# Changing a helical minibinder against a bacterial response regulator

The target was a response regulator transcription factor, possibly a single domain of it, from a Chloroflexota bacterium: MRKARQEEEAVNQGRLEFKDLVIDLNERRVFHDSSEVLLTHTEFDLLAFLASNAGKVLSREKILNHVWGYEYPIETRVIDVHIRNLRRKIEQDPSHPFFILAVPGIGYRFTSAGKLG

The starting design was a 94-residue minibinder: LSELERRAYIVGEHLDDLTAAHKEYHRNGPSEALEATLERLLREAREQRASTEAAIAALSEDEAAERAQLREIVEDYDFIIRSLEELRERVARR

In silico complex, binder last:
Amino acid sequence: MRKARQEEEAVNQGRLEFKDLVIDLNERRVFHDSSEVLLTHTEFDLLAFLASNAGKVLSREKILNHVWGYEYPIETRVIDVHIRNLRRKIEQDPSHPFFILAVPGIGYRFTSAGKLG
Amino acid sequence: LSELERRAYIVGEHLDDLTAAHKEYHRNGPSEALEATLERLLREAREQRASTEAAIAALSEDEAAERAQLREIVEDYDFIIRSLEELRERVARR
């Protein structure tokens, strides 16, 4: 009990928890229903950026600049393909996403619903 | 890992390779090494697209949801291939 409670307090920094999804920013690991979800480095950076800004609408340009950097203008459609791929990995039903929500004509928003502490 | 999850993972790897090739071109311009990399990436992406089309053809009529997801993966490869072809043209010109 004491050990688990102390570890929980130490680990809560750098963890993002939403319903049944846990994002460990320090170890760069993602768990859905306690099972690890394998993400590429880019997919993790994308998920981490969206989830760290839960509730905020992020434009495709802003996402591109933050995750892929300023170095080269890549078509913003690359964001949409990455989002589809990420949804396949973390959404219960990718056709009806809970976590990663499209904002038509603008970009994406990560849900603030179901966020745990 | 399901077949769909495996195909989605491979799409993610191809997207990262596409991005890295663009960054290499932006930073260092054309080179024989970049040309060789683009030829390999195109071959691999075309193989994955063809494999995904074959998987669609093998589905029964009542697997509509799986068919729709695999079609999205084919569309993702169409984007990747077109982007790689455009970059290859730029590398070949200069």

The site combined a nonpolar patch (Val78, Val81), basic residues (Arg77, Arg84, Arg88), polar residues (Thr40, Thr42, His82, Asn85) and a stretch carrying Trp68, Glu71, Tyr72 and Pro73. The binder met it with helices 1 and 3. All structures and binding effects described here were predicted by computation, and none was measured. Each variant was compared with the baseline, the best design up to that point.

1. L15V/Q69E/I73W/D76V sent computed binding sharply down. In the baseline, Leu15 on helix 1 lay against the target's Val81 and His82. On helix 3, Gln69 and Ile73 touched the target's Arg88, while Asp76 formed salt bridges with Arg84 and Arg88. The variant could not be placed reliably on the target. Shortening the leucine, enlarging the isoleucine or removing the aspartate's polar group might each have contributed. The starting design remained the baseline.

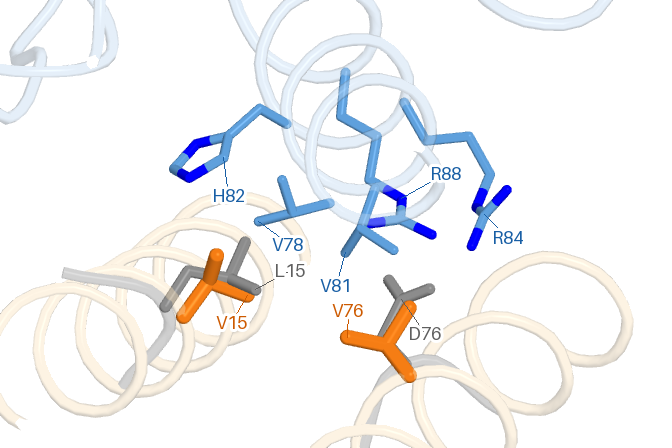
D76V and L15V laid onto the earlier design's pose near target Val81, His82, Arg84 and Arg88, with old side chains gray, new ones orange and target residues blue. In every panel, a dashed line is a polar contact in that particular model; the text goes by what most predictions agree on, which may be fewer bonds.

2. Y9F/D76N was disfavored by the calculation and was dropped. Without its hydroxyl, binder residue 9 still touched the target's Thr40 and also reached Leu38. Neutral Asn76 traded the salt bridges for hydrogen bonds to the target's Arg84 and Asn85. Other contacts disappeared, including the backbone hydrogen bond between binder Ala8 and target Asn85. The new interactions apparently did not make up for the losses.

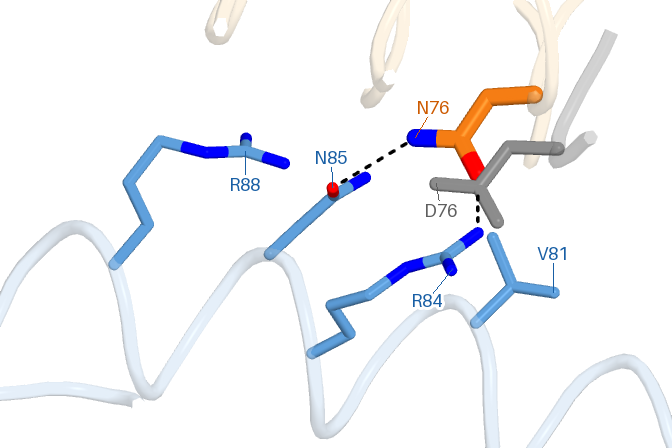
D76N beside target Val81, Arg84, Asn85 and Arg88.

3. H26Y/R90Y left computed binding essentially unchanged. The binder's His26 had rested against the target's Glu71 and Tyr72 and hydrogen-bonded to the Glu71 backbone, whereas tyrosine only grazed Glu71. Binder position 90 made no lasting contact in either form. A new hydrogen bond from binder Thr19 to target Trp68 may have offset the loss, and the baseline stood.

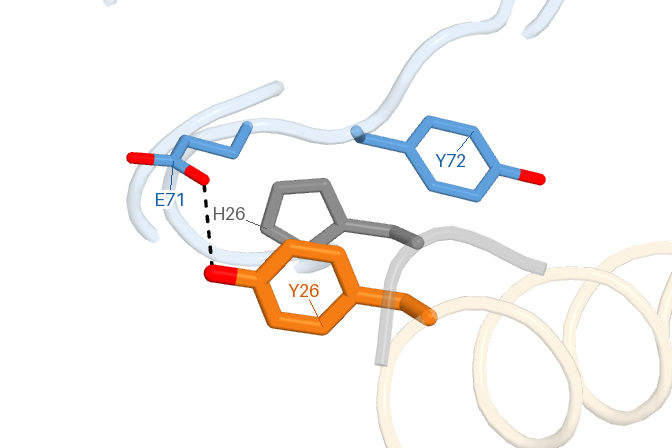
H26Y beside target Glu71 and Tyr72.

4. L15Q/Q69V was expected to hurt binding, and neither replacement was kept. No dependable complex emerged. Glutamine put a polar amide where the binder's Leu15 had covered the target's Val81 and His82, plausibly a poor match for a partly nonpolar surface. The binder's Gln69 had only brushed the target's Arg88 and Pro94, making position 15 the likelier cause.

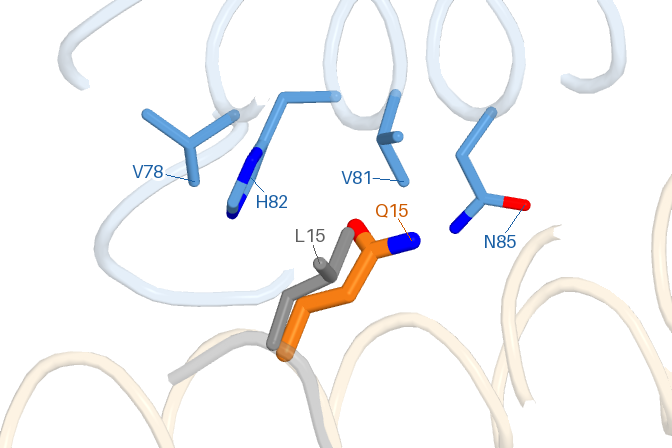
L15Q among target Val78, Val81, His82 and Asn85.

5. With A8S/R82E, computed binding went up. Ser8 on helix 1 kept the backbone hydrogen bond to the target's Asn85, and its new hydroxyl allowed another to Arg88. On helix 3, Arg82 had stood close to the target's equally positive Arg77. Glutamate made only light contact there but presumably relieved the repulsion. Either replacement could have driven the gain, and both entered the new baseline.

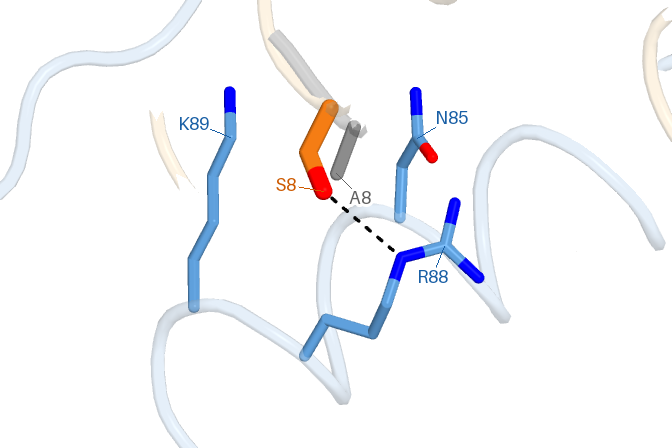
A8S beside target Asn85, Arg88 and Lys89.

6. The predicted effect of R27K/I73A was negative. The binder's Arg27 had formed a salt bridge with the target's Glu71, which the shorter lysine did not sustain despite its matching charge. Alanine at binder position 73 no longer reached the target's Arg88, and the backbone hydrogen bond from binder Ser8 to target Asn85 also vanished. Side-chain reach appeared to matter, so the original residues stayed.

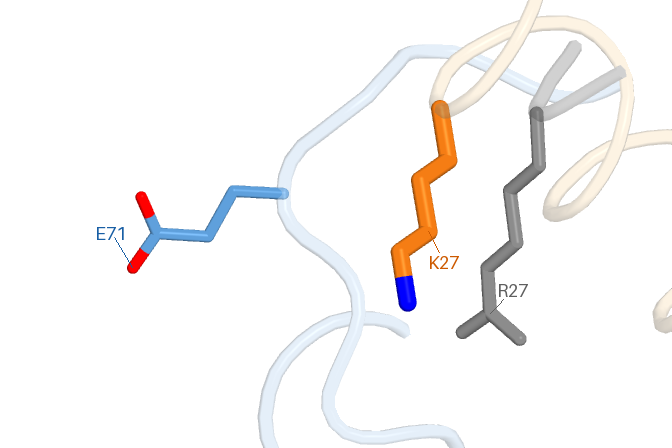
R27K beside target Glu71.

7. L15Y/H26Y was strongly disfavored by the calculation and was discarded. In the baseline, His26 touched the target's Pro73 and Leu15 covered Val81 and His82, but the variant found no convincing binding position. Since H26Y had been tolerated in variant 3, suspicion fell on the binder's Tyr15, whose rigid ring was probably too large for the space leucine had filled.

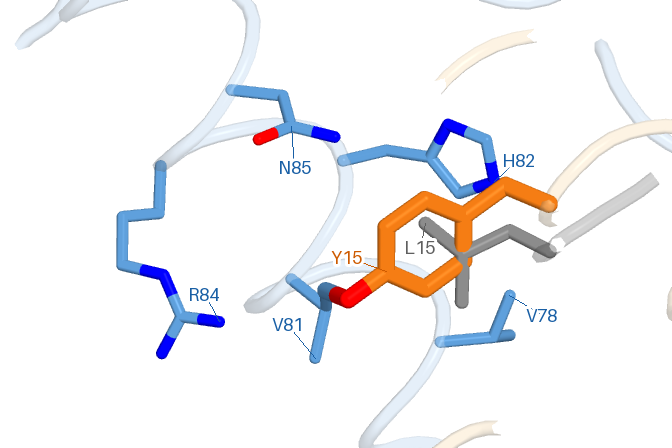
L15Y among target Val78, Val81, His82, Arg84 and Asn85.

8. Computed binding fell steeply with L15F/D76W, leaving the baseline in place. The binder's Leu15 and Asp76 had both contacted the target's Val81, so the replacements directed bulky rings toward the same small patch. Tryptophan also removed the salt bridges to the target's Arg84 and Arg88. Crowding was a reasonable explanation, although the modelled complex was too uncertain to show it.

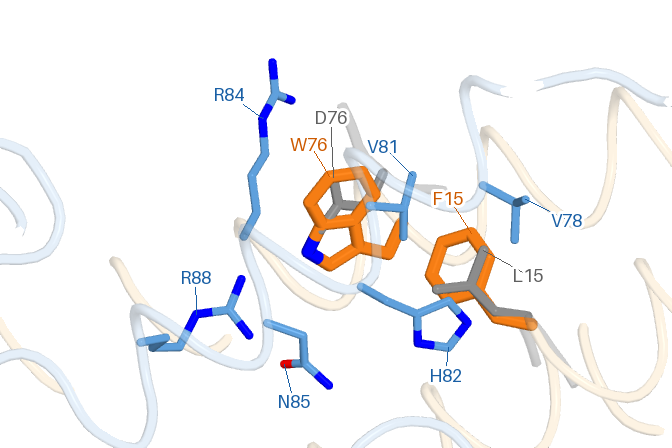
D76W and L15F around target Val81, His82, Arg84 and Arg88.

9. E13D/D16Y was expected to hurt binding badly and was not retained. On helix 1, Glu13 had only skimmed the target's Thr40, while Asp16 had hydrogen-bonded to Thr42. The variant had no trustworthy placement. Shortening a marginal contact seemed less likely to be responsible than exchanging a compact hydrogen-bond acceptor for a large aromatic side chain.

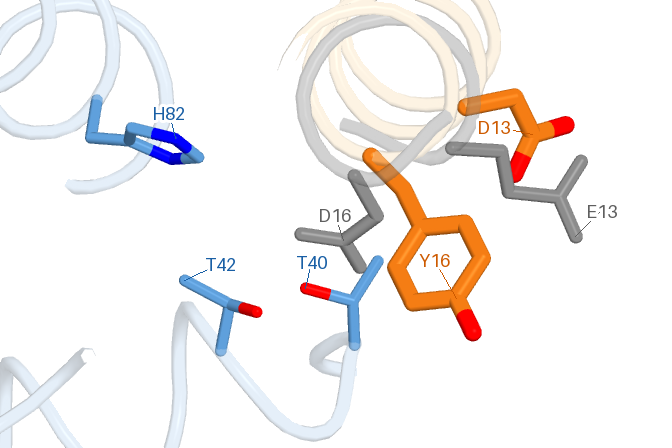
D16Y and E13D near target Thr40, Thr42 and His82.

10. F79R/E82S had a negative predicted effect, and the baseline held. The binder's Phe79 had spread across the target's Glu75, Arg77, Val78 and Val81. Of these, arginine kept only Val81, and it brought positive charge close to the target's Arg84. The binder's Ser82 lost touch with Arg77. Reduced nonpolar coverage and added repulsion probably outweighed the contacts gained on helix 1.

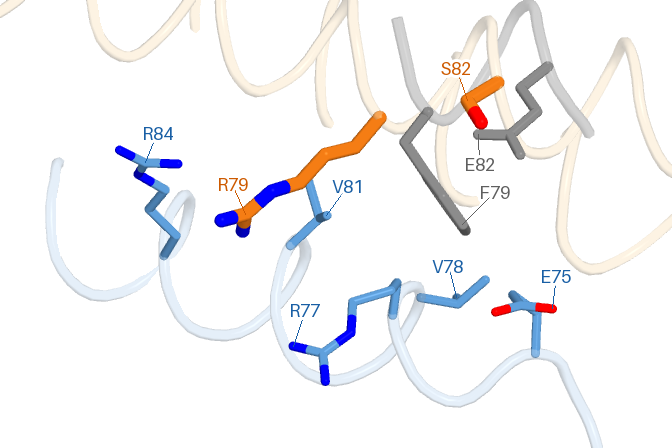
F79R and E82S near target Glu75, Arg77, Val78, Val81 and Arg84.

11. The calculation heavily disfavored G12R/E72W, which was set aside. The binder's Gly12 had sat close to the target's Thr40, Glu43, His82 and Asn85, probably leaving little room for arginine. On helix 3, tryptophan removed the charge that had paired Glu72 with the target's Arg88. With no credible complex to inspect, a clash could not be distinguished from the loss of that salt bridge.

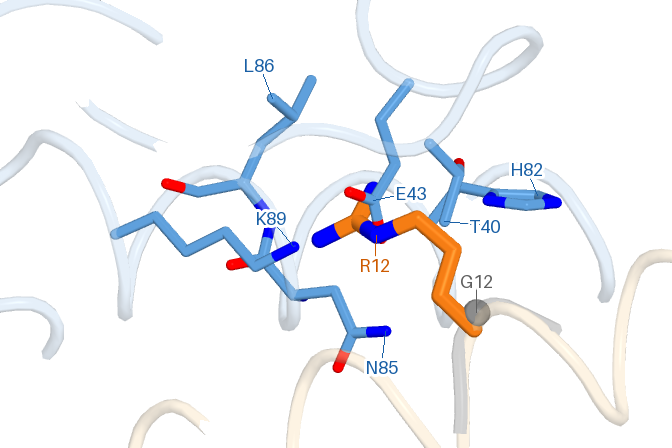
G12R laid onto the earlier design's pose among target Thr40, Glu43, His82, Asn85 and Lys89.

12. D16A/K23S drove computed binding far down and was also dropped. Alanine could not reproduce the hydrogen bond from binder Asp16 to target Thr42. Serine was probably too short to replace the binder's Lys23, which had hydrogen-bonded to the backbone of target Trp68 and touched Pro73. The binder's position became uncertain. Together with variant 9, this suggested that Asp16 mattered, though it was never replaced alone.

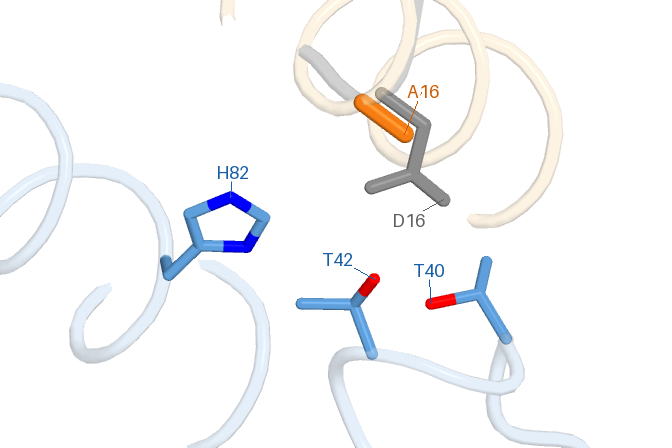
D16A near target Thr40, Thr42 and His82.

13. L4S/S8R/T19V/F79W was expected to hurt binding, so the baseline was kept. Binder Ser4 gave up a faint contact with the target's Arg88, and binder Arg8 replaced the serine's hydrogen bonds with packing that set like charges together at Arg88. Val19 touched the target's Trp68, Tyr70 and Val78, while Trp79 kept most of the phenylalanine's contacts but lost Val81. The binder shifted, and its Ile73 and Asp76 let go of Arg88, suggesting that disruption around this target arginine was costly.

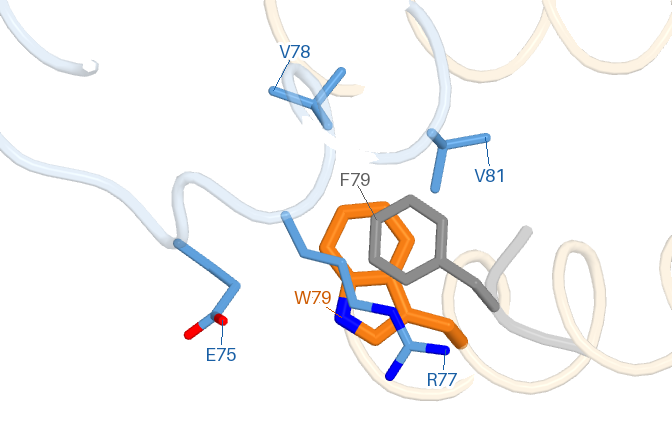
F79W against target Glu75, Arg77, Val78 and Val81.

14. Computed binding went down with Y9F/H26E, and the pair was discarded. Binder residue 9 moved from the target's Thr40 to Leu38, while Glu26 touched the target's Pro73 as histidine had. These small differences did not clearly explain the result. Y9F had now appeared in two disfavored variants, hinting at a role for the hydroxyl, but acidic Glu26 might also have been unsuitable near the target's Glu71.

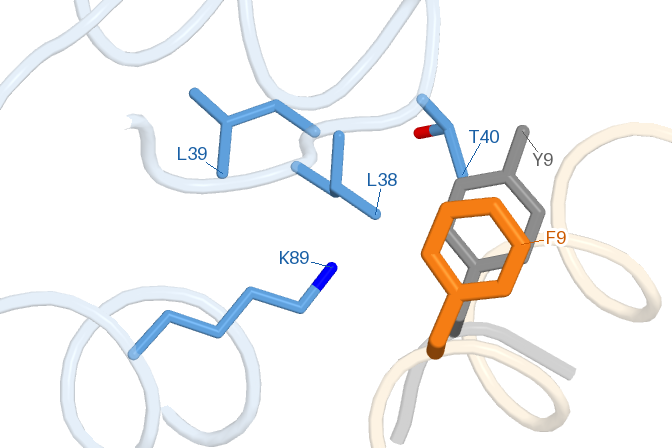
Y9F near target Leu38, Leu39, Thr40 and Lys89.

15. E5Q/H22Q/K23R/D76S was favored by the calculation and became the baseline. The binder's Arg23 preserved the hydrogen bond to the backbone of target Trp68 and lay against Trp68 and Tyr72, aromatic residues that suit a flat guanidinium group. Gln22 only brushed the target's Ile74, where histidine had contacted Pro73 and Ile74, and binder position 5 stayed clear of the target. Ser76 replaced the aspartate's salt bridges with a hydrogen bond to the target's Arg84. That charge was therefore dispensable in this combination, although no single replacement could be credited.

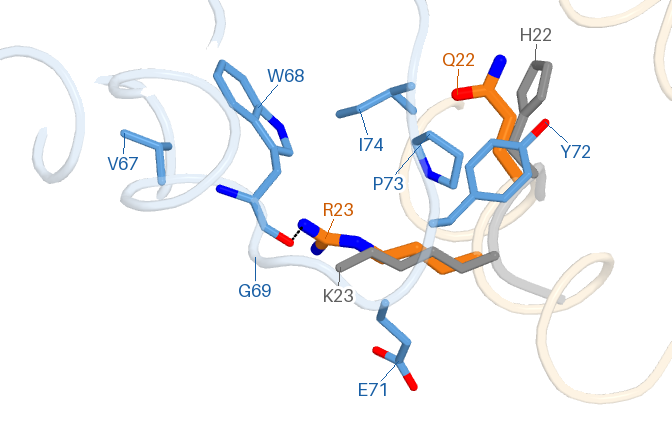
K23R and H22Q near target Trp68, Glu71, Tyr72, Pro73 and Ile74.

16. For S8G/H14L, the predicted effect was negative and the baseline did not change. Binder Gly8 lost the hydrogen bonds to the target's Asn85 and Arg88, and binder Glu72 lost its salt bridge to Arg88. Position 14 had no persistent target contact before or after. Glycine seemed the likelier cause, since it lacks the hydroxyl and tends to loosen a helix.

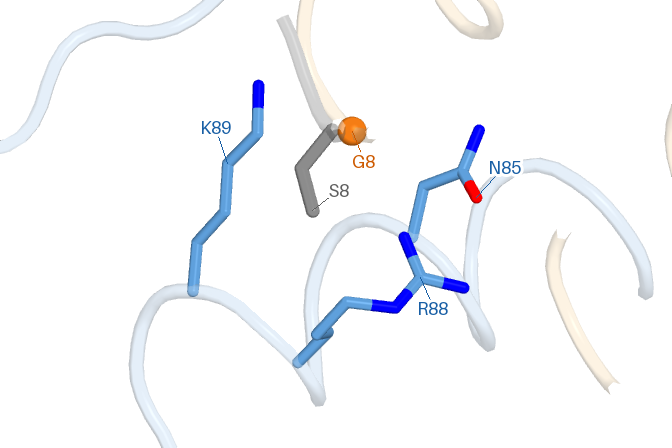
S8G beside target Asn85, Arg88 and Lys89.

17. T19S/H26F raised computed binding, and both replacements were carried forward. The binder's Phe26 contacted the target's Tyr72 and Pro73, where His26 had touched only Tyr72, while Ser19 met the target's Trp68 more lightly than threonine had. Binder Arg23 gained a salt bridge to target Glu71, and binder Gln69 reached target Pro94, although Ser76 lost its hydrogen bond. A nonpolar ring plausibly suited the tyrosine and proline, but the smaller residue at position 19 may also have helped the helix settle.

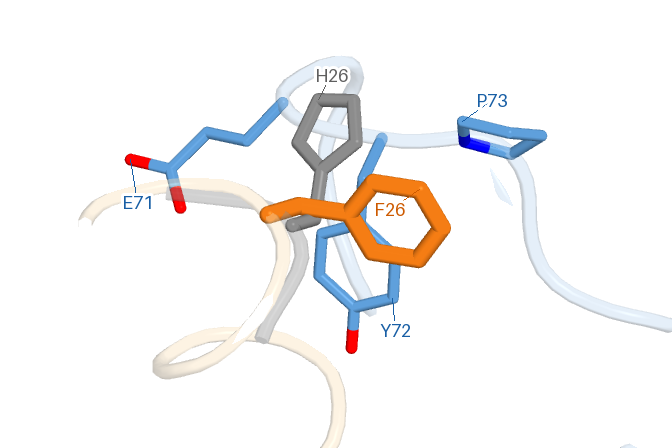
H26F beside target Glu71, Tyr72 and Pro73.

Variant 17 was the best design overall, with a confidently modelled interface and far better predicted binding than the start. It carried E5Q/A8S/T19S/H22Q/K23R/H26F/D76S/R82E, giving this sequence: LSELQRRSYIVGEHLDDLSAAQREYFRNGPSEALEATLERLLREAREQRASTEAAIAALSEDEAAERAQLREIVESYDFIIESLEELRERVARR

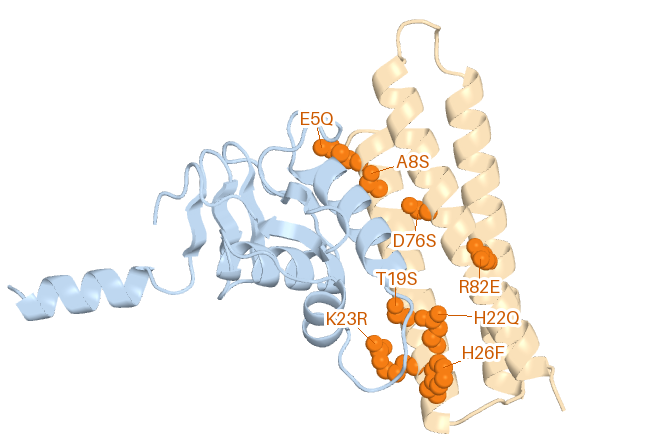
The final complex, with the target pale blue, the binder pale orange and side chains that differ from the start as orange spheres.

Because replacements were always made in groups, the preferences of this target remained inferences. At the center, the predictions favored binder Leu15 against the target's Val81 and His82, and binder Phe79 across Arg77, Val78 and Val81. Every variant that replaced Leu15 lost its defined placement. Nearby, they favored leaving binder position 12 as glycine and keeping Asp16 for its hydrogen bond to the target's Thr42, with tentative support for binder Tyr9.

Along the target's basic face, the predictions favored a small hydroxyl at binder position 8 for Asn85 and Arg88, Ile73 for packing against Arg88, and glutamates at binder positions 72 and 82 to pair with Arg88 and Arg77. Serine served at binder position 76. At the target's Glu71–Pro73 loop, they favored arginines at binder positions 23 and 27 for Glu71, and phenylalanine at 26 for Tyr72 and Pro73. The features to avoid, by the same calculations, were bulky side chains at binder positions 12, 15, 16 and 76, a smaller or polar residue at 15, and positive charge facing the target's arginines.